# Side-chain replacements in a nanobody designed against an acyl-CoA thioesterase

Target, an acyl-CoA thioesterase from Eubacteriales: MEVKTQKDSYTVMTELVLSSHVNGSGRLFGGQLMSWMDIAGAICAKRHANCEVVTASAHQLEFFNPALPNDIIIITAEIYNVGRTSMKVHVNVSVEEYGKDRNKTIKTCSAVFVYVAIDKDGIKHQVPKLRLEDGTVLGKSE

Starting nanobody (VHH): EVQLVESGGGLVQAGGSLRLSCVASGIDISDHVLAWYRQPPGNERDWVATIIGESTDYADSVKGRFTVSRDNAKNTLYLQMNSLEPEDTATYYCWDIMDKIWGQGTLVTVSS

Folding the sequences together gives this model.
Amino acid sequence: MEVKTQKDSYTVMTELVLSSHVNGSGRLFGGQLMSWMDIAGAICAKRHANCEVVTASAHQLEFFNPALPNDIIIITAEIYNVGRTSMKVHVNVSVEEYGKDRNKTIKTCSAVFVYVAIDKDGIKHQVPKLRLEDGTVLGKSE
Amino acid sequence: EVQLVESGGGLVQAGGSLRLSCVASGIDISDHVLAWYRQPPGNERDWVATIIGESTDYADSVKGRFTVSRDNAKNTLYLQMNSLEPEDTATYYCWDIMDKIWGQGTLVTVSS
């Protein structure tokens, strides 16, 4: 049984918010943001599973601060739990402050996406177990 | 120094209830992603529940019996455990997913 770490799949995406991405209030459209978050999560899940994945659900979506035109957003995806075929990925979105220290970001959004690994016939496929930094191993063998 | 300290564990009879607390210091948990995990004796650690903001999610084995919550003013995460079963016997850990910080754990023993 293959075992992978969180670092094996950790994913960072960077996007620039354009005027075409905003709603009538001048803020980043939630649908666009969700699309970017799902892409980041799917890449993370594909890296863990090493096969095709499908989005099963998105939950625990929380908005903290808006994103505005010309903001640089940083999207991170990190796997934190696995079942036999399923993967829970925490996706975080932050805004990088313009003209300031690049290490300073403002938390914008957080959610959990669930992905399921599938084979070429669309049948659920077993994923590797997950080893956390303290050595804890998560995952089911069946 | 960042610390998570669990408390509230103990011995309880099947069907009983316990409320676990996880007090954080050195960080403000209000916008963090927090979770409860448990490790049954001789077994691997299992996910129990996750809270993000006010949104909660639960493992199937505890849905309807356990409730995760937090009090941001007290910088404290809670796990209310009702209708306890012997299978719930485990050391319970709180975990800050983003900072990858574990507490030391609190033991819950459910007797039949």
């Amino acid at each position: 049984m293959e075992v992978k770490t969180q670092k094996d799949s950790y994913t960072v995406m960077t996007e620039l918010v354009l005027s075409s991405h905003v709603n009538g209030s001048g803020r980043l459209f939630g649908g666009q943001l969700m699309s970017w978050m799902d892409i980041a999560g799917a890449i993370c899940a594909k890296r863990h599973a090493n096969c095709e994945v499908v989005t099963a659900s998105a939950h625990q979506l929380e908005f903290f601060n808006p994103a505005l035109p010309n903001d640089i957003i940083i999207i991170t995806a990190e796997i934190y739990n696995v079942g036999r075929t399923s993967m829970k990925v925490h996706v975080n979105v932050s805004v990088e402050e313009y003209g300031k220290d690049r290490n300073k970001t403002i938390k914008t959004c957080s959610a959990v996406f669930v992905y399921v690994a599938i084979d070429k016939d669309g049948i659920k496929h077993q994923v590797p177990k997950l080893r956390l930094e303290d050595g804890t191993v998560l995952g089911k063998s069946e | 120094e960042v610390q998570l300290v669990e408390s509230g564990g103990g011995l309880v009879q099947a069907g009983g209830s316990l409320r676990l607390s996880c007090v954080a210091s050195g960080i403000d948990i209000s916008d963090h992603v927090l979770a409860w995990y448990r490790q049954p004796p001789g077994n691997e650690r299992d996910w129990v529940a996750t809270i993000i903001g006010e949104s909660t999610d639960y493992a199937d084995s505890v849905k309807g019996r356990f409730t995760v919550s937090r009090d941001n003013a007290k910088n404290t995460l809670y796990l209310q455990m009702n209708s306890l079963e012997p299978e719930d016997t485990a050391t319970y850990y709180c975990w800050d997913i983003m900072d990858k910080i574990w507490g030391q754990g609190t033991l819950v023993t459910v007797s039949s």

All structures and changes in binding reported here were predicted, not measured. Residues are numbered sequentially along each chain, not by an antibody scheme.

The site lay largely on the target's β-strands and adjoining loops. In the starting model, the binder's CDR2 lay against target Q60 and E62, its CDR1 reached H90 and K107, and its CDR3 met E78, Y80, H90, L132 and E133. The binder's framework extended the interface to target N81, K88, D134, T136 and L138. Each trial was compared with the baseline, the best design up to that point.

## Trial 1: S55D and I97M

With S55D in CDR2 and I97M in CDR3, predicted affinity fell sharply. Binder S55 had made backbone hydrogen bonds with target Q60 and E62, and I97 had rested against target Y80. The variant could not be placed reliably. An aspartate near E62 may have been repelled, but neither replacement was tested alone.

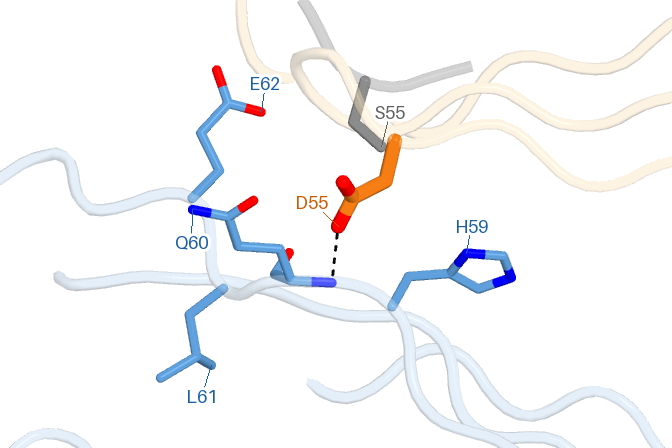
S55D beside target H59, Q60, L61 and E62, with the old side chain gray, the new one orange and target residues blue, as in all close-ups. In every panel, a dashed line is a polar contact in that particular model; the description keeps to bonds found in a majority of the models.

## Trial 2: I97L

The I97L variant's predicted affinity was maintained. Leucine lay against target Y80 as isoleucine had, suggesting that either aliphatic isomer suited the aromatic ring. The baseline kept I97.

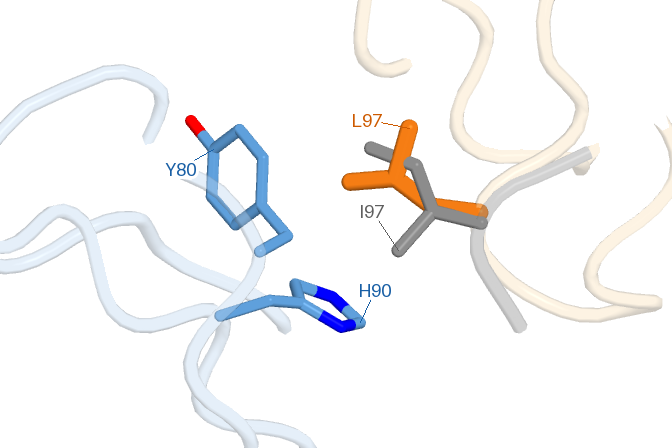
I97L with target Y80 and H90.

## Trial 3: K100T

Following K100T in CDR3, predicted binding was greatly reduced. The binder's lysine had formed salt bridges with target E78 and E133, and no dependable complex emerged without it. Threonine is short and neutral, so it probably could not satisfy this acidic pair.

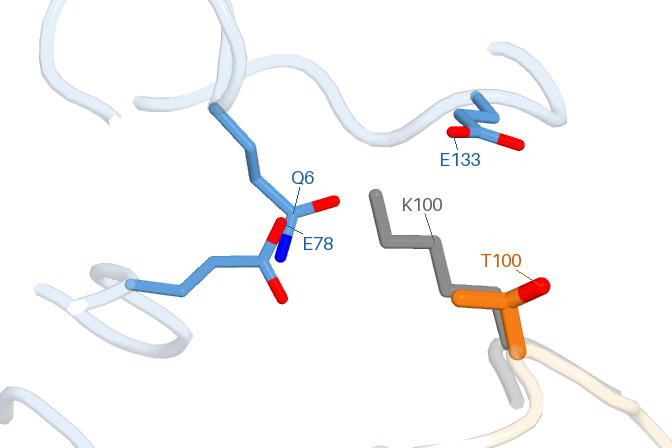
K100T laid onto the baseline pose, with target Q6, E78 and E133.

## Trial 4: I52H

I52H in CDR2 left the binder predicted to bind about as well as before. Isoleucine had touched target Q60 and E62. Histidine contacted E62 and S110 and hydrogen-bonded to S110 and the Q60 backbone. The cost of shielding a polar ring from water may have offset those bonds, and I52 was retained.

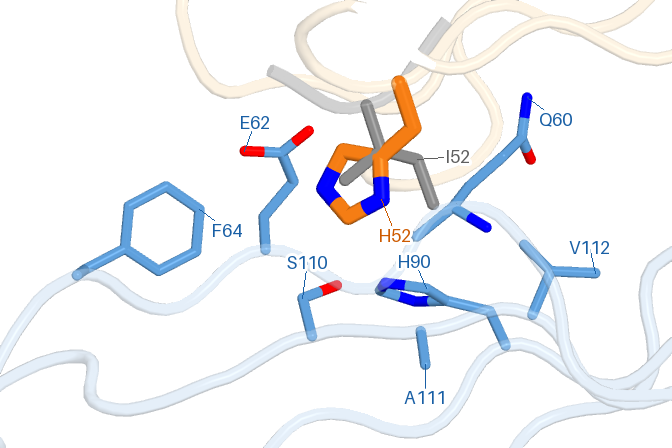
I52H with target Q60, E62, S110 and neighboring residues.

## Trial 5: K100Y

With K100Y, the binder was predicted to hold the target much more loosely. The model gave no trustworthy pose. Tyrosine offered more reach than threonine but no charge for target E78 and E133, so both results pointed to the importance of the salt bridges.

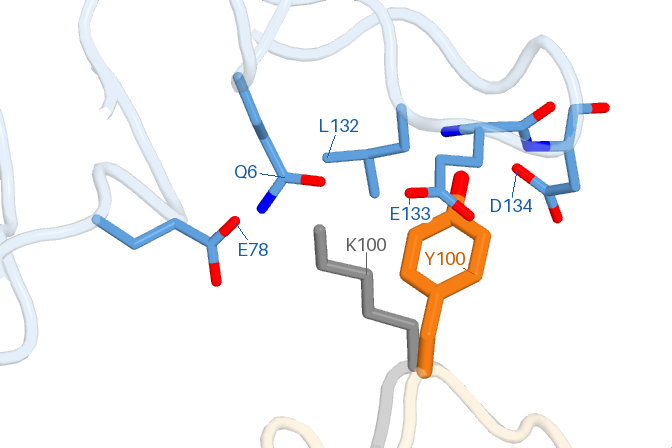
K100Y laid onto the baseline pose, with target E78, L132, E133 and D134.

## Trial 6: I52F

When the binder carried I52F, its predicted affinity rose. Whereas isoleucine had met target Q60 and E62, phenylalanine spread across H59, Q60, L61, S110, A111 and V112. Binder Y37 gained a hydrogen bond to target N81, while binder T50 and S55 lost their backbone hydrogen bonds with Q60. Burial of a nonpolar side chain in this partly hydrophobic patch probably outweighed the losses. I52F entered the baseline.

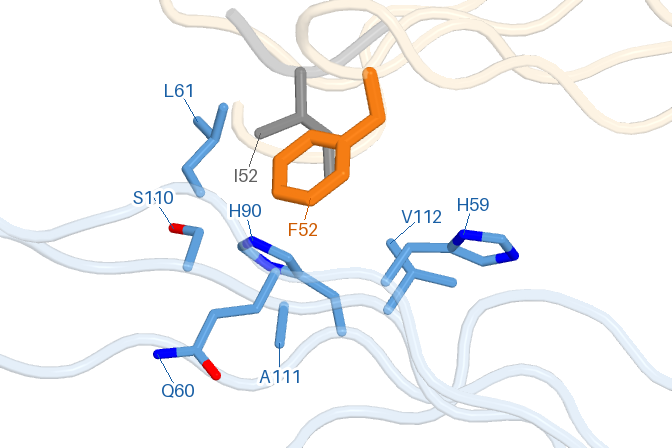
I52F with target H59, Q60, L61, S110, A111 and V112.

## Trial 7: I97V and M98N

The variant with I97V and M98N, both in CDR3, showed a large increase in predicted affinity. Valine kept the contact with target Y80 and added H90. Methionine had leaned on H90, whereas asparagine only grazed H90 and K107. Binder V33 also reached Y80, and S55 gained a hydrogen bond to target H59. Smaller side chains may have let the loop settle closer, although the two contributions could not be separated. Both replacements were carried forward.

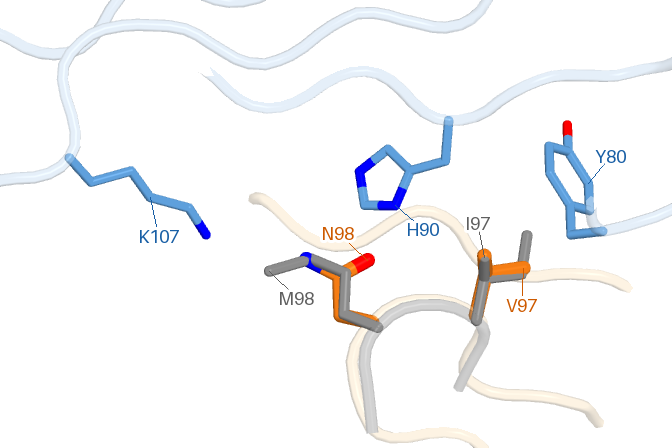
I97V and M98N with target Y80, H90 and K107.

## Trial 8: N98T

Following N98T, predicted binding was reduced. Threonine made fuller contact with target H90 than asparagine had, but binder V33 lost its contact with Y80. As with the earlier methionine, pressing on H90 from this position may have hindered packing nearby. N98 was retained.

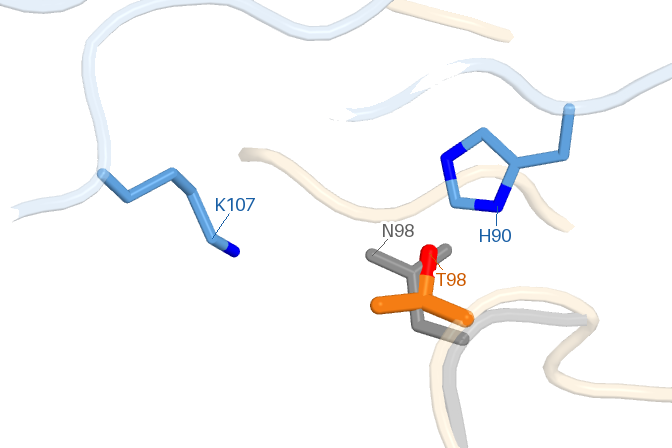
N98T with target H90 and K107.

## Trial 9: T50R and S55L

T50R and S55L, both in CDR2, made predicted binding far worse. Binder T50 had only brushed target Y80, and S55 had hydrogen-bonded to H59. The variant's placement was uncertain. Arginine may have been too bulky, and leucine lacks a hydrogen-bonding side chain, but either could have been responsible.

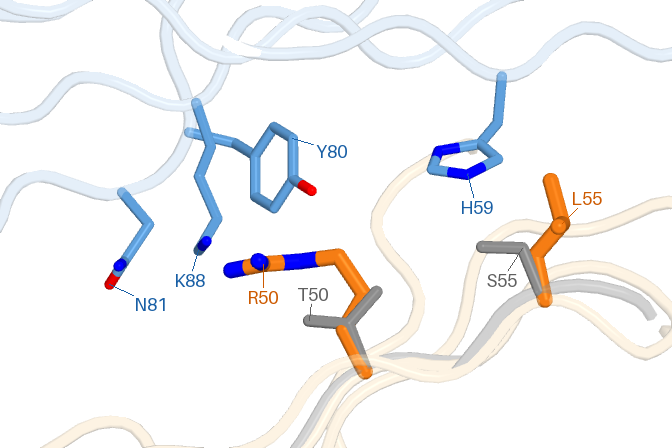
T50R and S55L laid onto the baseline pose, with target H59, Y80, N81 and K88.

## Trial 10: V97R

With V97R, the binder was expected to bind much more weakly. Valine had fitted against target Y80 and H90, and no reliable pose was found with arginine. A long, charged side chain probably could not be accommodated where compact aliphatic ones had fitted.

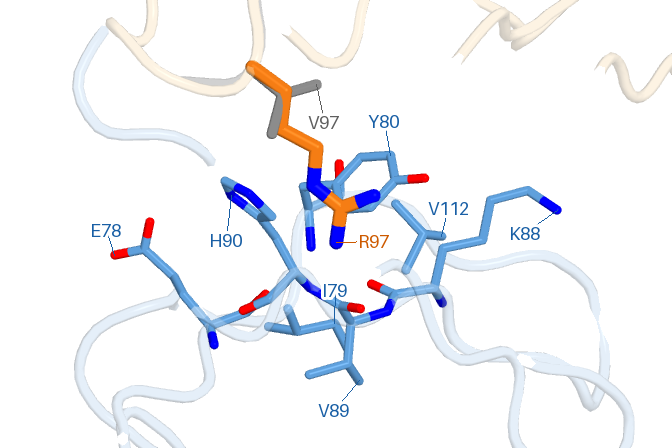
V97R laid onto the baseline pose, with target E78, Y80, K88 and H90.

## Trial 11: S55E

When the binder carried S55E, its predicted affinity fell. Glutamate preserved serine's packing and hydrogen bond with target H59, so the local contacts did not explain the result. Binder V97 lost its contact with target H90, which may have reflected a shift in the pose. S55 was retained.

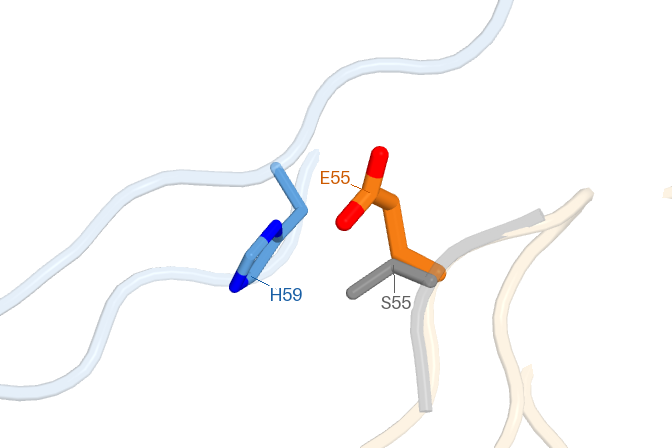
S55E with target H59.

## Trial 12: V33P and F52R

Predicted affinity decreased steeply for the variant combining V33P in CDR1 with F52R. Binder V33 had touched target Y80, H90 and V112, and F52 had covered the patch around L61 and A111. No credible complex was obtained. Proline could have distorted the backbone and arginine could have buried a charge, but their effects were not separated.

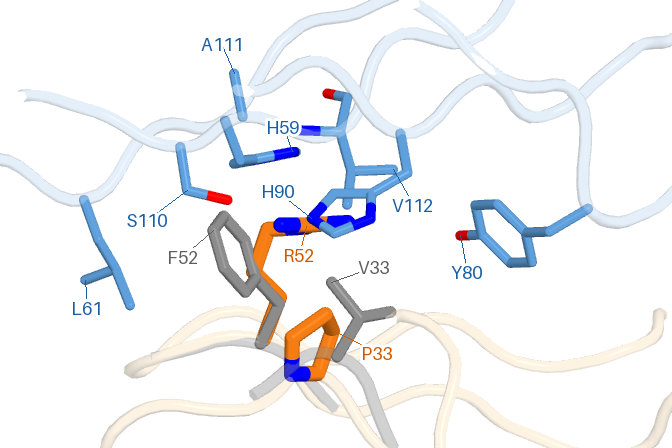
V33P and F52R laid onto the baseline pose, with target L61, Y80, H90, A111 and V112.

## Trial 13: S55R and N98D

Following S55R and N98D, predicted binding was greatly reduced. Arginine lay along target H59 and Q60 without serine's hydrogen bond to H59. Aspartate skimmed H90 but, unlike asparagine, not K107. Binder D31 lost a contact with target F63, and V33 lost Y80. The disturbance thus extended to CDR1, though it could not be assigned to either new charge.

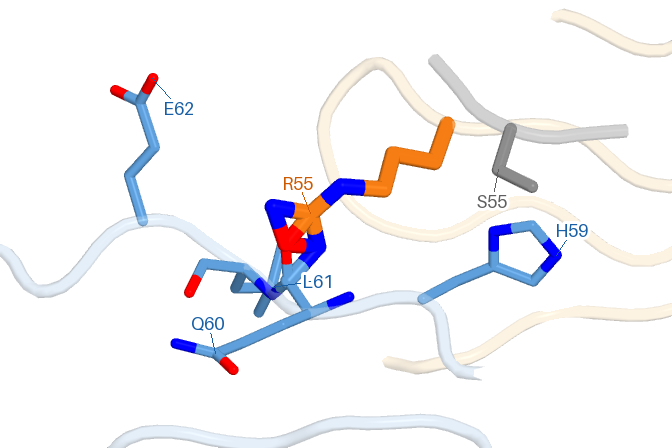
S55R with target H59, Q60, L61 and E62.

## Trial 14: V33Y and G53I

V33Y together with G53I in CDR2 made the binder much worse in predicted binding. Tyrosine gave up valine's contact with target Y80, kept H90 and V112, and hydrogen-bonded to S110 and the backbones of Q60, S110 and A111. Isoleucine met target E62, whereas glycine had lightly touched L61.

Binder F52 shifted from H59 and L61 toward E62, and D31 lost target F63. Gains by binder R45 at target L138 and by S55 at Q60 did not compensate. The added bulk may have crowded F52 out of its patch.

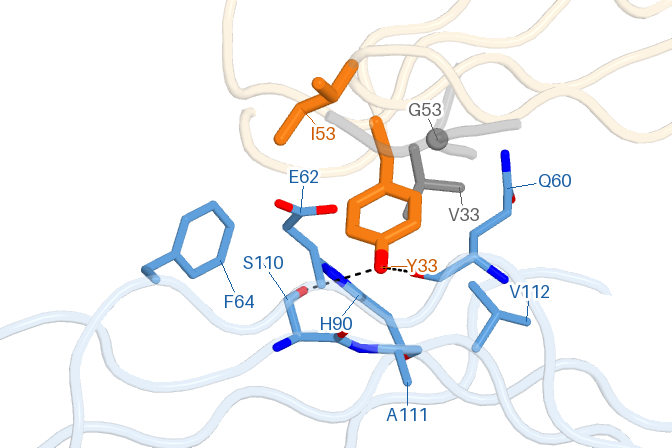
V33Y and G53I with target Q60, E62, H90, S110, A111 and V112.

## Trial 15: F52V and K100H

With F52V and K100H, the modelled binder held the target far more loosely. The pose could not be determined with confidence. Valine was probably too short to cover the target's L61 and A111 patch, and a mostly neutral histidine would poorly replace the salt bridges to E78 and E133. Given the earlier results at position 100, losing the lysine may have been sufficient.

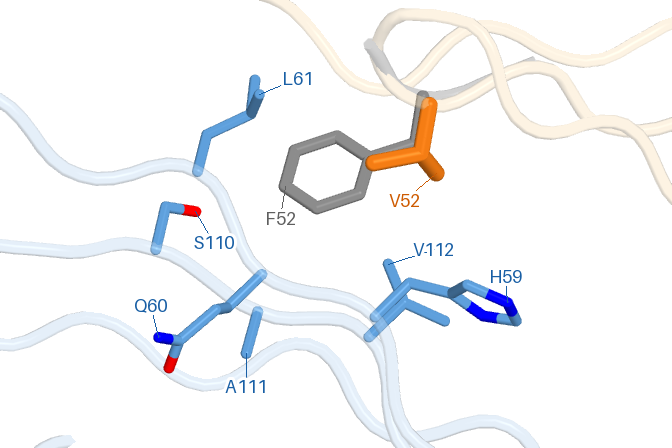
F52V laid onto the baseline pose, with target H59, Q60, L61, S110, A111 and V112.

## Trial 16: F52L

When the binder carried F52L, its predicted affinity rose. Leucine kept target Q60, L61, S110 and A111 but relinquished H59 and V112. Binder V33 lost its contact with target Y80, while T50 gained a hydrogen bond to that residue and Y37 to its backbone. Leucine may have filled the core of the patch while seating the binder better than the rigid ring did. F52L entered the baseline.

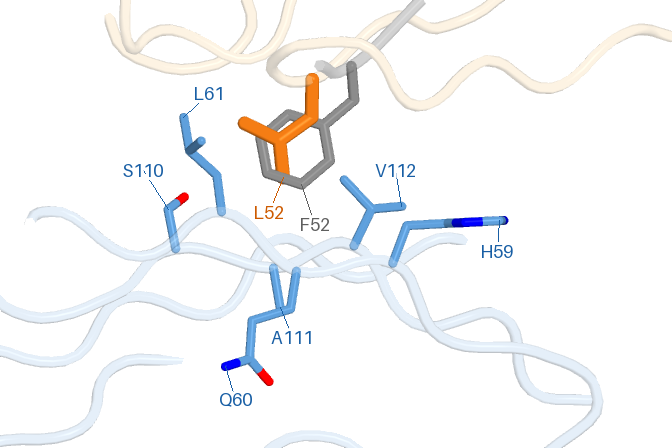
F52L with target H59, Q60, L61, S110, A111 and V112.

## The resulting design

The best design carried I52L, I97V and M98N. It had a confidently modelled interface and was predicted to bind far better than the starting nanobody.

Final sequence: EVQLVESGGGLVQAGGSLRLSCVASGIDISDHVLAWYRQPPGNERDWVATILGESTDYADSVKGRFTVSRDNAKNTLYLQMNSLEPEDTATYYCWDVNDKIWGQGTLVTVSS

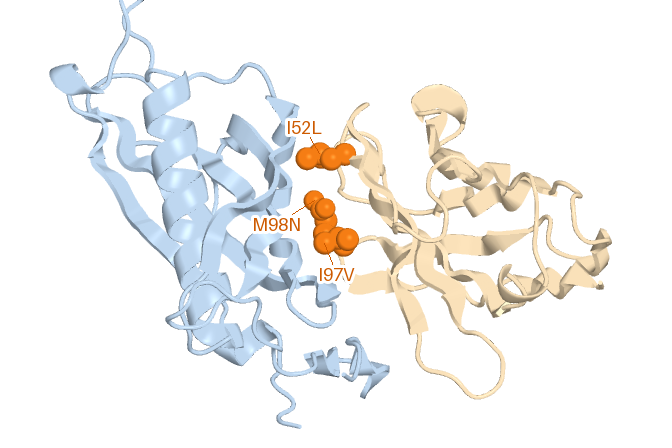
The final complex, with the target pale blue, the binder pale orange and the side chains that differ from the start as orange spheres.

## What the predictions favor against this target

The predictions favored lysine at binder position 100, bridging target E78 and E133. At position 52 they favored a hydrophobic side chain reaching L61 and A111, with leucine ahead of phenylalanine, and both ahead of isoleucine and histidine. Near target Y80 and H90, they favored compact, aliphatic V97 paired with small, polar N98. Binder V33 and S55 were best left small, although only S55E tested either position alone.

Unchanged binder residues supported this core in the final model. D31, E44 and D57 formed salt bridges with target K107, K129 and K88, respectively. Y37 and T50 hydrogen-bonded to target Y80, W47 lay against N81 and K88, and W95 and W102 covered L132.

The predictions argued against removing the charge at position 100, placing arginine at 97, glutamate at 55 or threonine at 98, and enlarging 33 and 53 together. Additional hydrogen bonds or contacts did not reliably improve predicted binding, particularly when neighboring residues lost their own.